Q: How does an antibody grip a surface where exposed hydrophobic side chains lie among charged groups and open stretches of backbone? The target is a bacterial N-acetyltransferase domain-containing protein.

Target: MMIEVVNVTFEGENEQHIRSIRERVFINEQATSPEIEFDGLDNVAMHSLILCNGKPVGTGRILTDGHIGRIAILSDFRGQGLGAKIVLSLVQEAENKGYPRVYLGAQKHAIDFYVKLGFMPFGDEFLSAGIVHLSMEKTLR

Starting antibody Fv: VH: QVQLVQSGAEVKKPGASVKVSCKAFGYNFKSYVYHWVRQAPGQGLEWVGWIFAQIGLAKYAQKFQGRVTMTRDTSISTAYMELSRLRSDDTAVYYCARMIKRIIEFTMDVWGQGTMVTVSS VL: DIQMTQSPSSVSASVGDRVTIACRASQDIKGKLNWYQQRPGKAPQLLIYAADILQSGVPSRFSGSGSGTDFTLTINSLQPEDFATYYCQQGYDVLFTFGGGTKLEIK

The two are predicted to dock like this:
């Protein structure tokens, strides 16, 4: 099984893949409203796609302020560390572009992974789509 | 004034446990991460772990995993470190320290006075 | 774990001397290097952060430098209160590590 992670813009076939994955995971599976999920920031964000044997199976997004979000993996491909590979790619790109920090909301099961990557918790737990999250951040420079 | 005040010295036998307290004054206790650092007599500083006071999330150095527990009580602005199955080489001064965020990193800017824990038979 | 190596382990010096202390990290820590001063019988105190920024209230005779894996602490014109032990600490990983310390003693 060949795994590739590529950084892309929100255009053309890449936009179609990103929309499809996020619709299946966040809208259909998690019942997020389309207006909340597609907030108008995708055009100015940087995105990652993760491919298994050439097929897009996951995506993630980073905003210019360093917000990593919209991490989605198709259900058949979960539990294999693919979400981690997306986050690593986005953090590396933020570092390459000279961002002062990155931040995200971590689900409980992922907190230890983000700690190992150098993220620290801040603020209270919060709910997003009915799932408990903890705000975490990493300073880069 | 901002300060951390720790509990008094403890003398313990091997195999026992010790629980050291660290009380914060002059600021909002729960907004910070607290580190615990120990120093054996004549030796350097050794990091033990941290706790985020807001939610009680704690992480420990591998050496102490399974023997240390860090907790807090936000109602009395106090952090705790408990070390179990004590050995003579756990004899040390135990410090708590507040972590603050700087622009590019985190630092420990306020330290407690230290708590001497002596483990002897 | 990121290992921090300090040298020398001790140095004897006189009031007015210039002293330099070295710290090496086992990997690039992106300038996230802190220095602490510990006077005898006292808790450590933050001296320098981000390799070269003085903590508020620290005299200008202290300075830090370095990048990547190699860092130094310099004390110009030692004063009697500077005789203490100095520790470097990496702030890159949230699982912190300290150097072994450098004891500065009066000659």
């Amino acid at each position: 099984m060949m795994i590739e992670v590529v950084n892309v813009t929100f255009e053309g076939e890449n936009e179609q893949h990103i929309r499809s994955i996020r619709e299946r995971v966040f809208i259909n599976e998690q019942a997020t409203s389309p207006e909340i999920e597609f907030d108008g920031l995708d055009n100015v964000a940087m995105h990652s796609l993760i491919l298994c044997n050439g097929k897009p199976v996951g995506t993630g997004r980073i905003l210019t302020d360093g917000h990593i979000g919209r991490i989605a993996i198709l259900s058949d491909f979960r539990g294999q560390g693919l979400g981690a590979k997306i986050v690593l790619s986005l953090v590396q790109e933020a570092e390459n572009k000279g961002y002062p920090r990155v931040y995200l909301g971590a689900q409980k099961h992922a907190i230890d992974f983000y700690v190992k990557l150098g993220f620290m918790p801040f603020g209270d737990e919060f709910l997003s789509a009915g799932i408990v999250h903890l705000s975490m951040e990493k300073t880069l420079r | 004034q901002v300060q951390l005040v720790q509990s008094g010295a403890e003398v313990k036998k091997p195999g026992a446990s010790v629980k050291v307290s660290c009380k914060a004054f002059g600021y909002n206790f729960k907004s910070y991460v607290y580190h615990w650092v120990r120093q054996a007599p004549g030796q350097g500083l050794e990091w033990v772990g941290w706790i985020f006071a807001q939610i009680g999330l704690a992480k420990y150095a591998q050496k102490f995993q399974g023997r240390v527990t860090m907790t807090r009580d936000t109602s009395i602005s106090t952090a705790y470190m408990e070390l179990s199955r004590l050995r003579s080489d756990d004899t040390a001064v135990y410090y708590c320290a507040r972590m603050i965020k700087r622009i590019i990193e985190f630092t420990m800017d306020v330290w407690g006075q230290g708590t001497m824990v002596t483990v002897s038979s | 774990d990121i290992q921090m190596t300090q040298s020398p382990s001790s140095v004897s010096a006189s009031v007015g001397d210039r002293v330099t202390i070295a710290c090496r990290a086992s990997q690039d820590i992106k300038g996230k290097l802190n220095w602490y001063q510990q006077r005898p019988g006292k808790a450590p105190q933050l001296l320098i952060y981000a390799a070269d920024i003085l903590q508020s209230g620290v005299p200008s005779r202290f300075s830090g430098s370095g990048s990547g894996t190699d860092f130094t602490l310099t004390i110009n014109s030692l004063q009697p209160e500077d005789f203490a032990t100095y520790y470097c600490q990496q702030g890159y990983d949230v699982l912190f590590t300290f150097g072994g310390g450098t004891k500065l003693e009066i000659k």

A: It has to cover the greasy parts while giving partners to the polar groups it takes out of water. All structures and binding effects here are computed, not measured. Numbering is sequential along each chain; antibody residues are marked heavy or light, and the rest are the target's.

Q: Heavy M99 rests on M120, and heavy E105 grazes T139. What does heavy M99->P + heavy E105->W do?

A: Predicted affinity decreases, and no reliable pose emerges. Proline may distort CDR-H3, or tryptophan may crowd it.

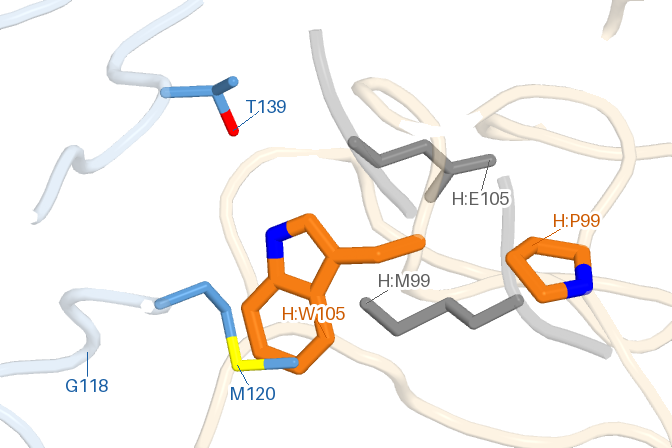
Heavy M99->P + heavy E105->W overlaid on the parent pose, with old side chains gray, new ones orange, and target G118, M120 and T139 blue. Dashes in these pictures mark polar contacts in a single prediction; the discussion ignores those that don't recur across predictions.

Q: Heavy F52, in CDR-H2, lies against P121 and F122. What about heavy F52->Y?

A: Predicted affinity increases greatly, and this becomes the parent sequence. The ring keeps its packing and gains a hydrogen bond to the G123 backbone, so the added hydroxyl probably explains the gain.

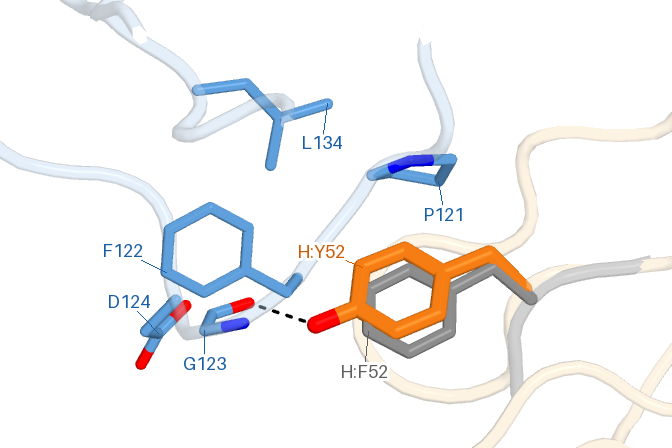
Heavy F52->Y beside target P121, F122 and G123.

Q: And heavy V33->Y + heavy I103->G + heavy E105->D + light K32->Q? Heavy V33 contacts M120, heavy I103 brushes P100 and T139, heavy E105 grazes T139, and light K32 hydrogen-bonds to T139.

A: This mutant is predicted to destabilize the complex. Heavy Y33 and light Q32 bond to the backbones of P121 and R141, respectively, but heavy W50 loses P121 and heavy M99 loses M120. Tyrosine may displace its neighbours, or glycine may loosen CDR-H3.

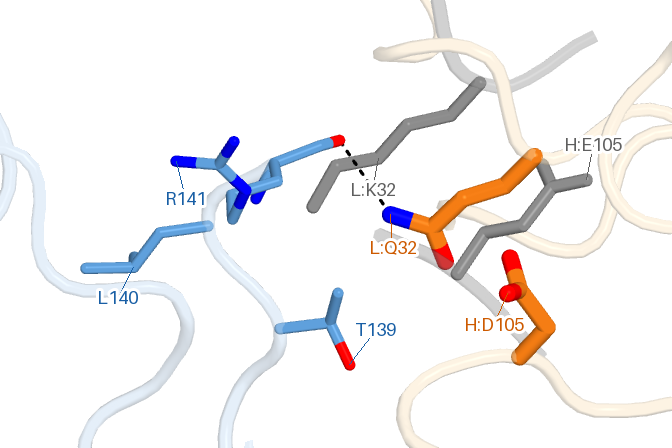
Light K32->Q + heavy E105->D near target T139, L140 and R141.

Q: What about just heavy V33->N + light K32->Q, at those same M120 and T139 contacts?

A: Predicted affinity decreases sharply. Without a dependable pose, the contacts cannot explain why.

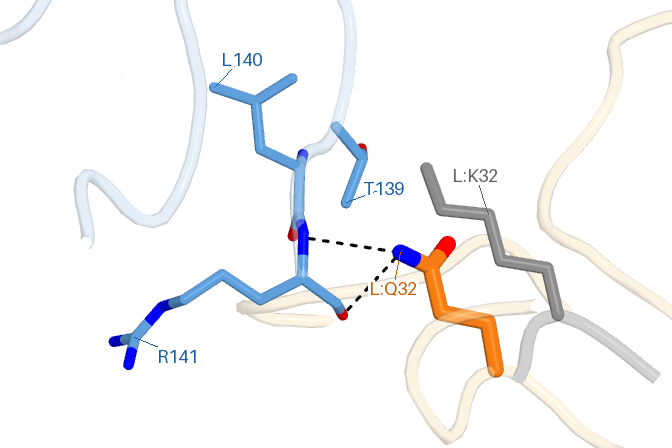
Light K32->Q beside target T139, L140 and R141.

Q: Heavy Q54 hydrogen-bonds to D124 and light K32 to T139. Heavy F106 covers M120, E137 and T139, while light V94 meets G118 and M120. How does heavy Q54->K + heavy F106->R + light K32->Q + light V94->T fare?

A: Predicted affinity decreases. Heavy K54 forms a salt bridge with D124, heavy R106 bonds to the G118 backbone, and light T94 packs as before. Losing the aromatic ring and the light-chain hydrogen bonds to T139 may outweigh the gains.

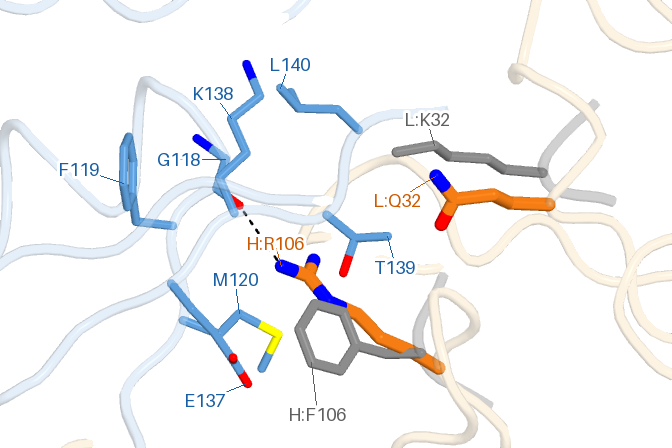
Heavy F106->R + light K32->Q near target G118, M120, E137 and T139.

Q: Consider heavy V33->N + heavy L57->F + light G31->R + light K32->Q. Heavy V33 touches M120, heavy L57 touches I111, light K32 bonds to T139, and light G31 has no lasting partner.

A: This is predicted to stabilize the complex greatly, and all four changes enter the parent sequence. Heavy F57 spreads across helix residues I111, D112 and V115. Light Q32 bonds to the R141 backbone, light R31 skims R141, and heavy N33 skims M120 and P121. Since heavy N33 and light Q32 fare badly as a pair, the gain needs heavy F57, light R31 or both. The broader helix packing is a plausible cause.

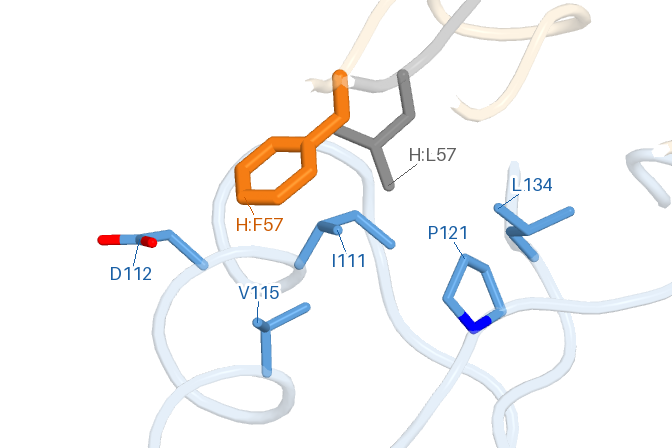
Heavy L57->F beside target I111, D112 and V115.

Q: Heavy Y52 now contacts P121, F122, L134 and the G123 backbone, while light R31 skims R141. What follows from heavy Y52->M + light R31->D?

A: A large decrease in predicted affinity, with no trustworthy pose. Methionine lacks both ring and hydroxyl, which may be the cost, though aspartate could contribute.

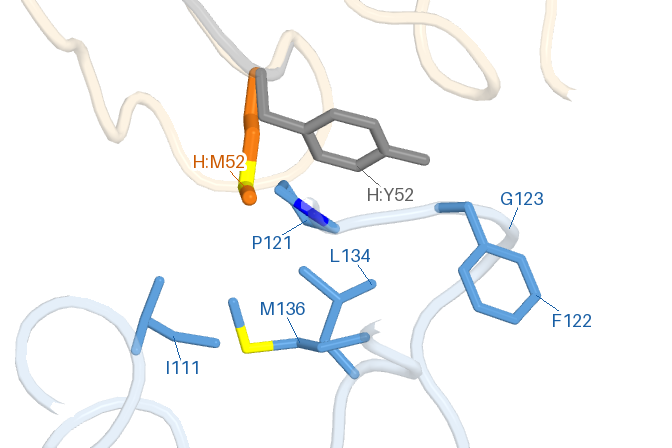
Heavy Y52->M overlaid on the parent pose near target P121, F122, G123 and L134.

Q: Heavy Q54 hydrogen-bonds to D124 and the E125 backbone. What about heavy Q54->D?

A: Predicted affinity decreases. Aspartate loses those bonds and sits near the negative E125, suggesting repulsion.

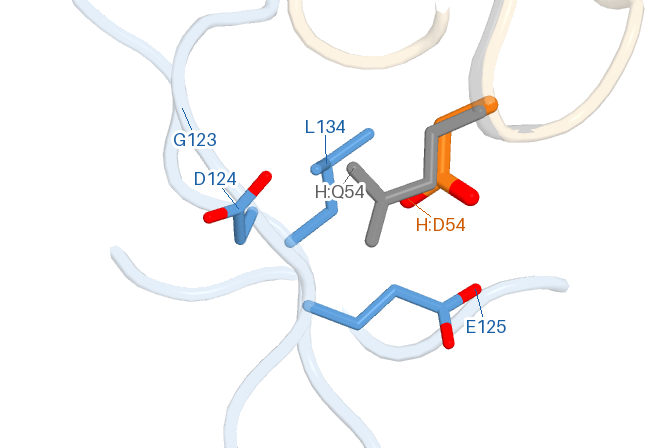
Heavy Q54->D beside target D124 and E125.

Q: And heavy Y52->F + heavy K59->D + heavy I103->T + light K30->E? Heavy Y52 bonds to G123, heavy K59 leans on V115, heavy I103 brushes E137, and light K30 pairs with E95.

A: The mutant is predicted to destabilize the complex severely, and its placement is uncertain. Removing the hydroxyl probably hurts, as may putting acids near D112 and E95.

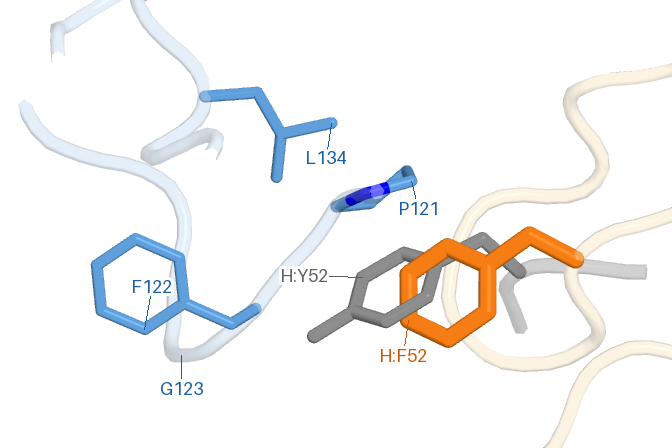
Heavy Y52->F near target P121, F122 and G123.

Q: Heavy F57 covers I111, D112 and V115. What does heavy F57->R do?

A: Predicted affinity decreases steeply, leaving no reliable pose. Arginine could in principle pair with D112, but this helix face seems to prefer a hydrophobic ring.

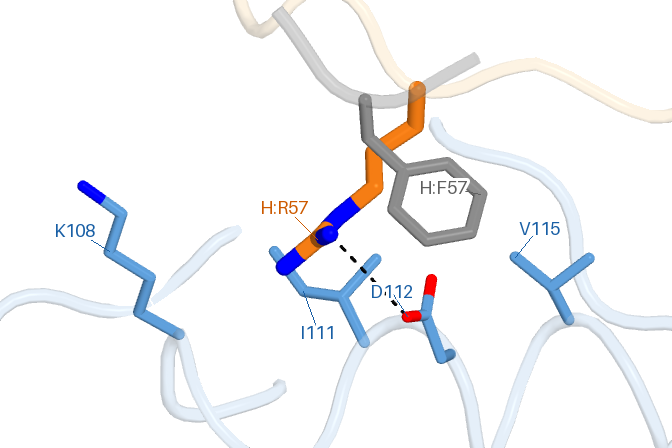
Heavy F57->R beside target I111, D112 and V115.

Q: Heavy K101 lies on F122 and forms a salt bridge with E137, close to the positive R101. How about heavy K101->W?

A: It is predicted to destabilize the complex strongly. The pose is unresolved, but losing the salt bridge or adding bulk likely costs more than relief from R101 returns.

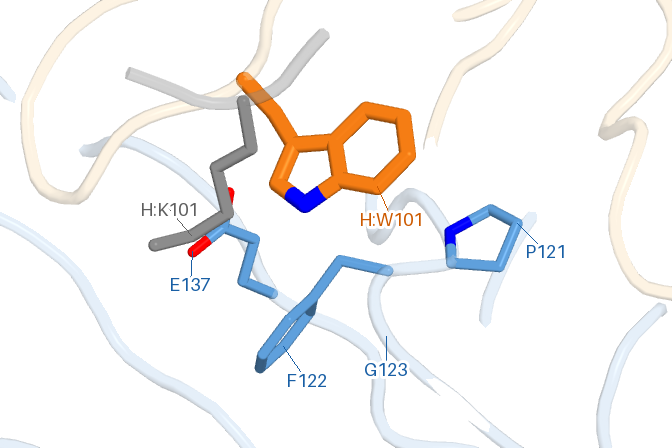
Heavy K101->W near target F122 and E137.

Q: Take heavy I55->Y + heavy K101->Y + heavy I104->L + light K30->F. Heavy I55 touches I111, E125 and L134; heavy I104 touches P100, R101, T139 and R141; the two lysines pair with E137 and E95.

A: Predicted affinity decreases greatly, with no clear placement. Neither salt bridge can survive these changes, which may explain part of the loss.

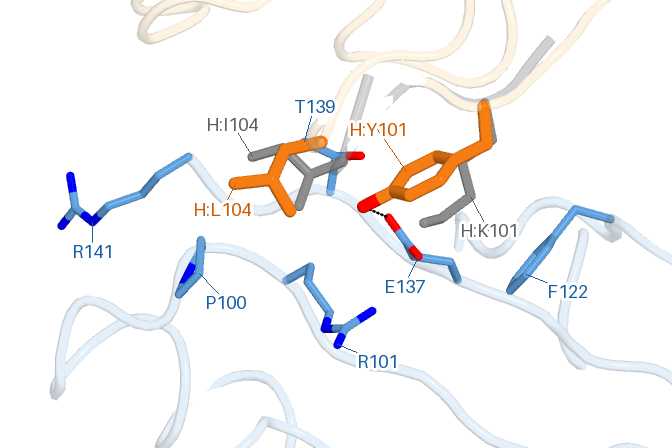
Heavy I104->L + heavy K101->Y near target R101, F122, E137 and T139.

Q: Heavy F57 and heavy K59 meet the helix at V115, heavy M99 meets M120, and light Y92 grazes T139. What about heavy F57->Y + heavy K59->E + heavy M99->D + light Y92->F?

A: Strong destabilization is predicted, and no pose is convincing. New acids near D112 and the hydrophobic M120 are possible causes, but no change is isolated.

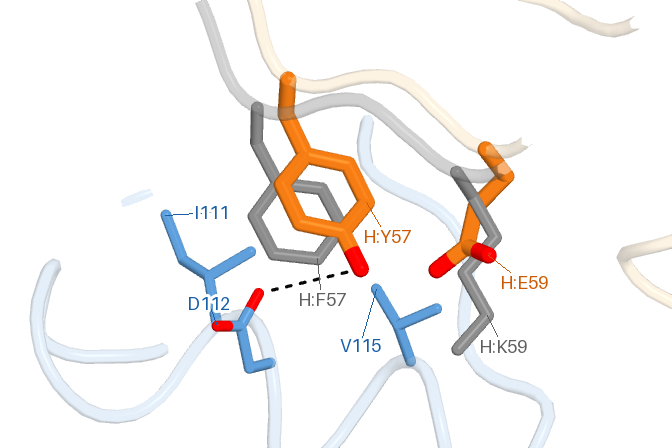
Heavy F57->Y + heavy K59->E beside target I111, D112 and V115.

Q: Heavy I104 sits among P100, R101, T139 and R141. What does heavy I104->V do?

A: Predicted affinity is essentially unchanged, and the parent sequence stays. Valine loses P100 but keeps the other packing and the backbone hydrogen bond to T139, so the extra methyl seems dispensable.

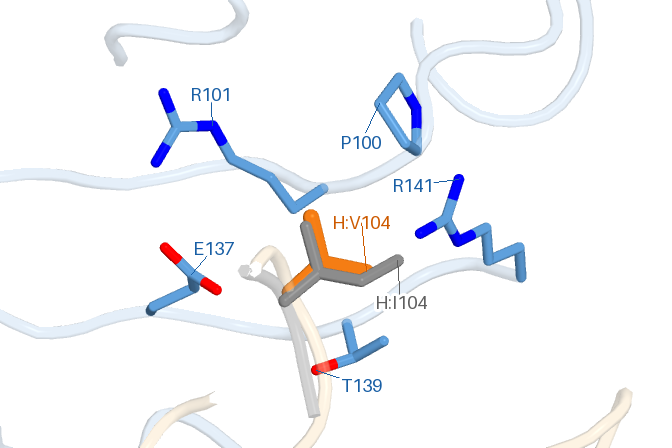
Heavy I104->V among target P100, R101, T139 and R141.

Q: And heavy F57->I + heavy I104->E, at the V115 helix face and that same T139 patch?

A: Predicted affinity decreases sharply, without a dependable pose. Isoleucine may cover the helix poorly, and glutamate may be costly to bury.

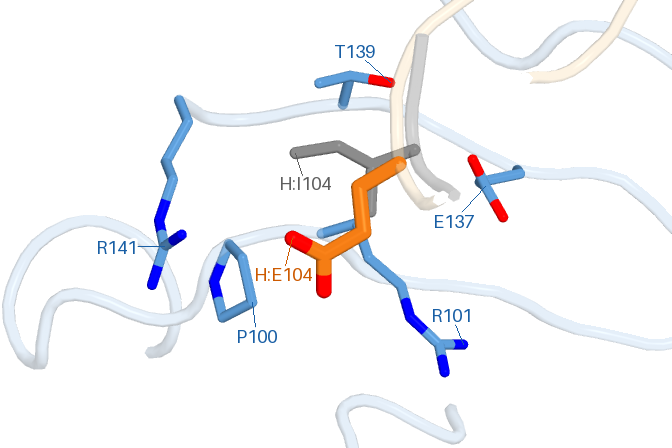
Heavy I104->E near target R101, E137, T139 and R141.

Q: Heavy Q54 bonds to D124 and E125, and heavy K101 pairs with E137. How does heavy Q54->K + heavy K101->Y fare?

A: It is predicted to destabilize the complex greatly. Heavy K54 gains a salt bridge with D124, but heavy S31 loses its hydrogen bond there. Heavy Y101 keeps F122 and gives up the E137 salt bridge, a likely cost that matches the tryptophan mutant.

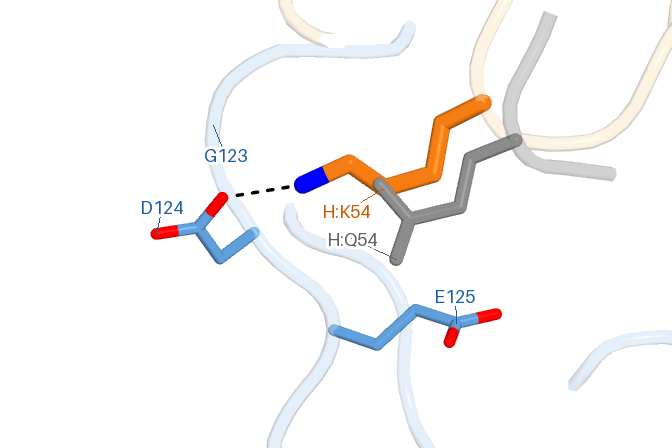
Heavy Q54->K beside target D124 and E125.

Q: With heavy Q54 on D124 and E125, and heavy I103 brushing E137, what about heavy Q54->Y + heavy I103->V?

A: Predicted affinity increases, and both changes are kept. Heavy Y54 lies across D124, E125 and L134 and hydrogen-bonds to E125. Heavy S31 and heavy N33 gain bonds to the G123 and P121 backbones, respectively. Heavy V103 still only brushes E137, so tyrosine is the likelier contributor, though no mutant separates them.

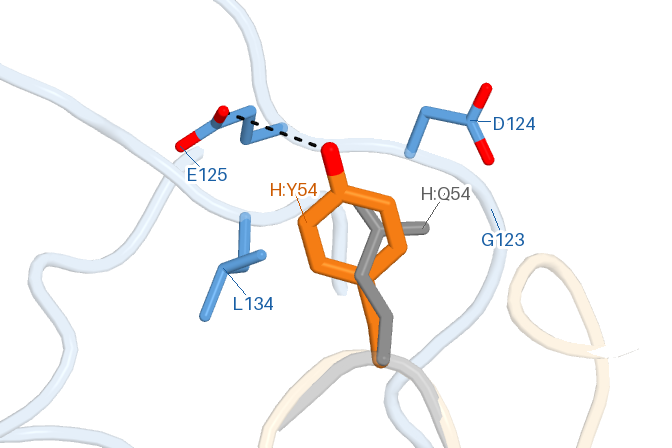
Heavy Q54->Y beside target D124, E125 and L134.

Q: Which sequence comes out best overall?

A: That last mutant, whose predicted affinity is far above the start's and whose interface is modelled with confidence.

Its sequence: VH: QVQLVQSGAEVKKPGASVKVSCKAFGYNFKSYNYHWVRQAPGQGLEWVGWIYAYIGFAKYAQKFQGRVTMTRDTSISTAYMELSRLRSDDTAVYYCARMIKRVIEFTMDVWGQGTMVTVSS VL: DIQMTQSPSSVSASVGDRVTIACRASQDIKRQLNWYQQRPGKAPQLLIYAADILQSGVPSRFSGSGSGTDFTLTINSLQPEDFATYYCQQGYDVLFTFGGGTKLEIK

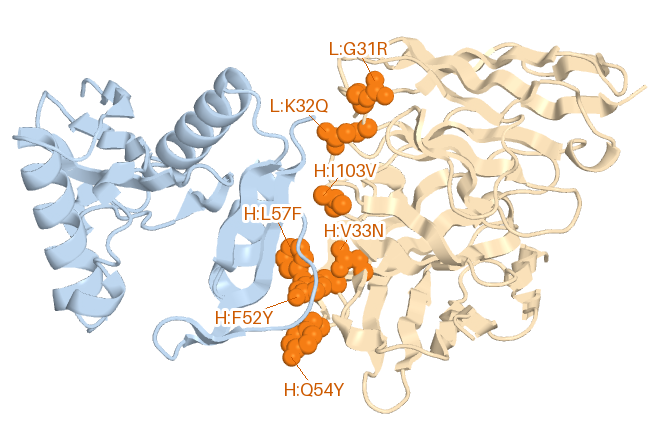
The final complex, with the target pale blue, the binder pale orange, and side chains that differ from the start as orange spheres.

Q: What does this target want from a binder?

A: The predictions favor aromatic rings in CDR-H2: heavy Y52 reaching the G123 backbone, heavy Y54 over D124 and E125, and heavy F57 on the helix. They keep hydrophobic cover on M120 from heavy W50, heavy M99, heavy F106, light V94 and light F96. Isoleucine or valine suits heavy 104, while heavy S31, heavy N33 and light Q32 supply polar partners for the target's backbone. Lysines at heavy 101, heavy 59 and light 30 pair with E137, D112 and E95, with the clearest support for heavy 101.

They disfavor aspartate at heavy 54, arginine at heavy 57, a bulky aromatic at heavy 101, and loss of the hydroxyl at heavy 52.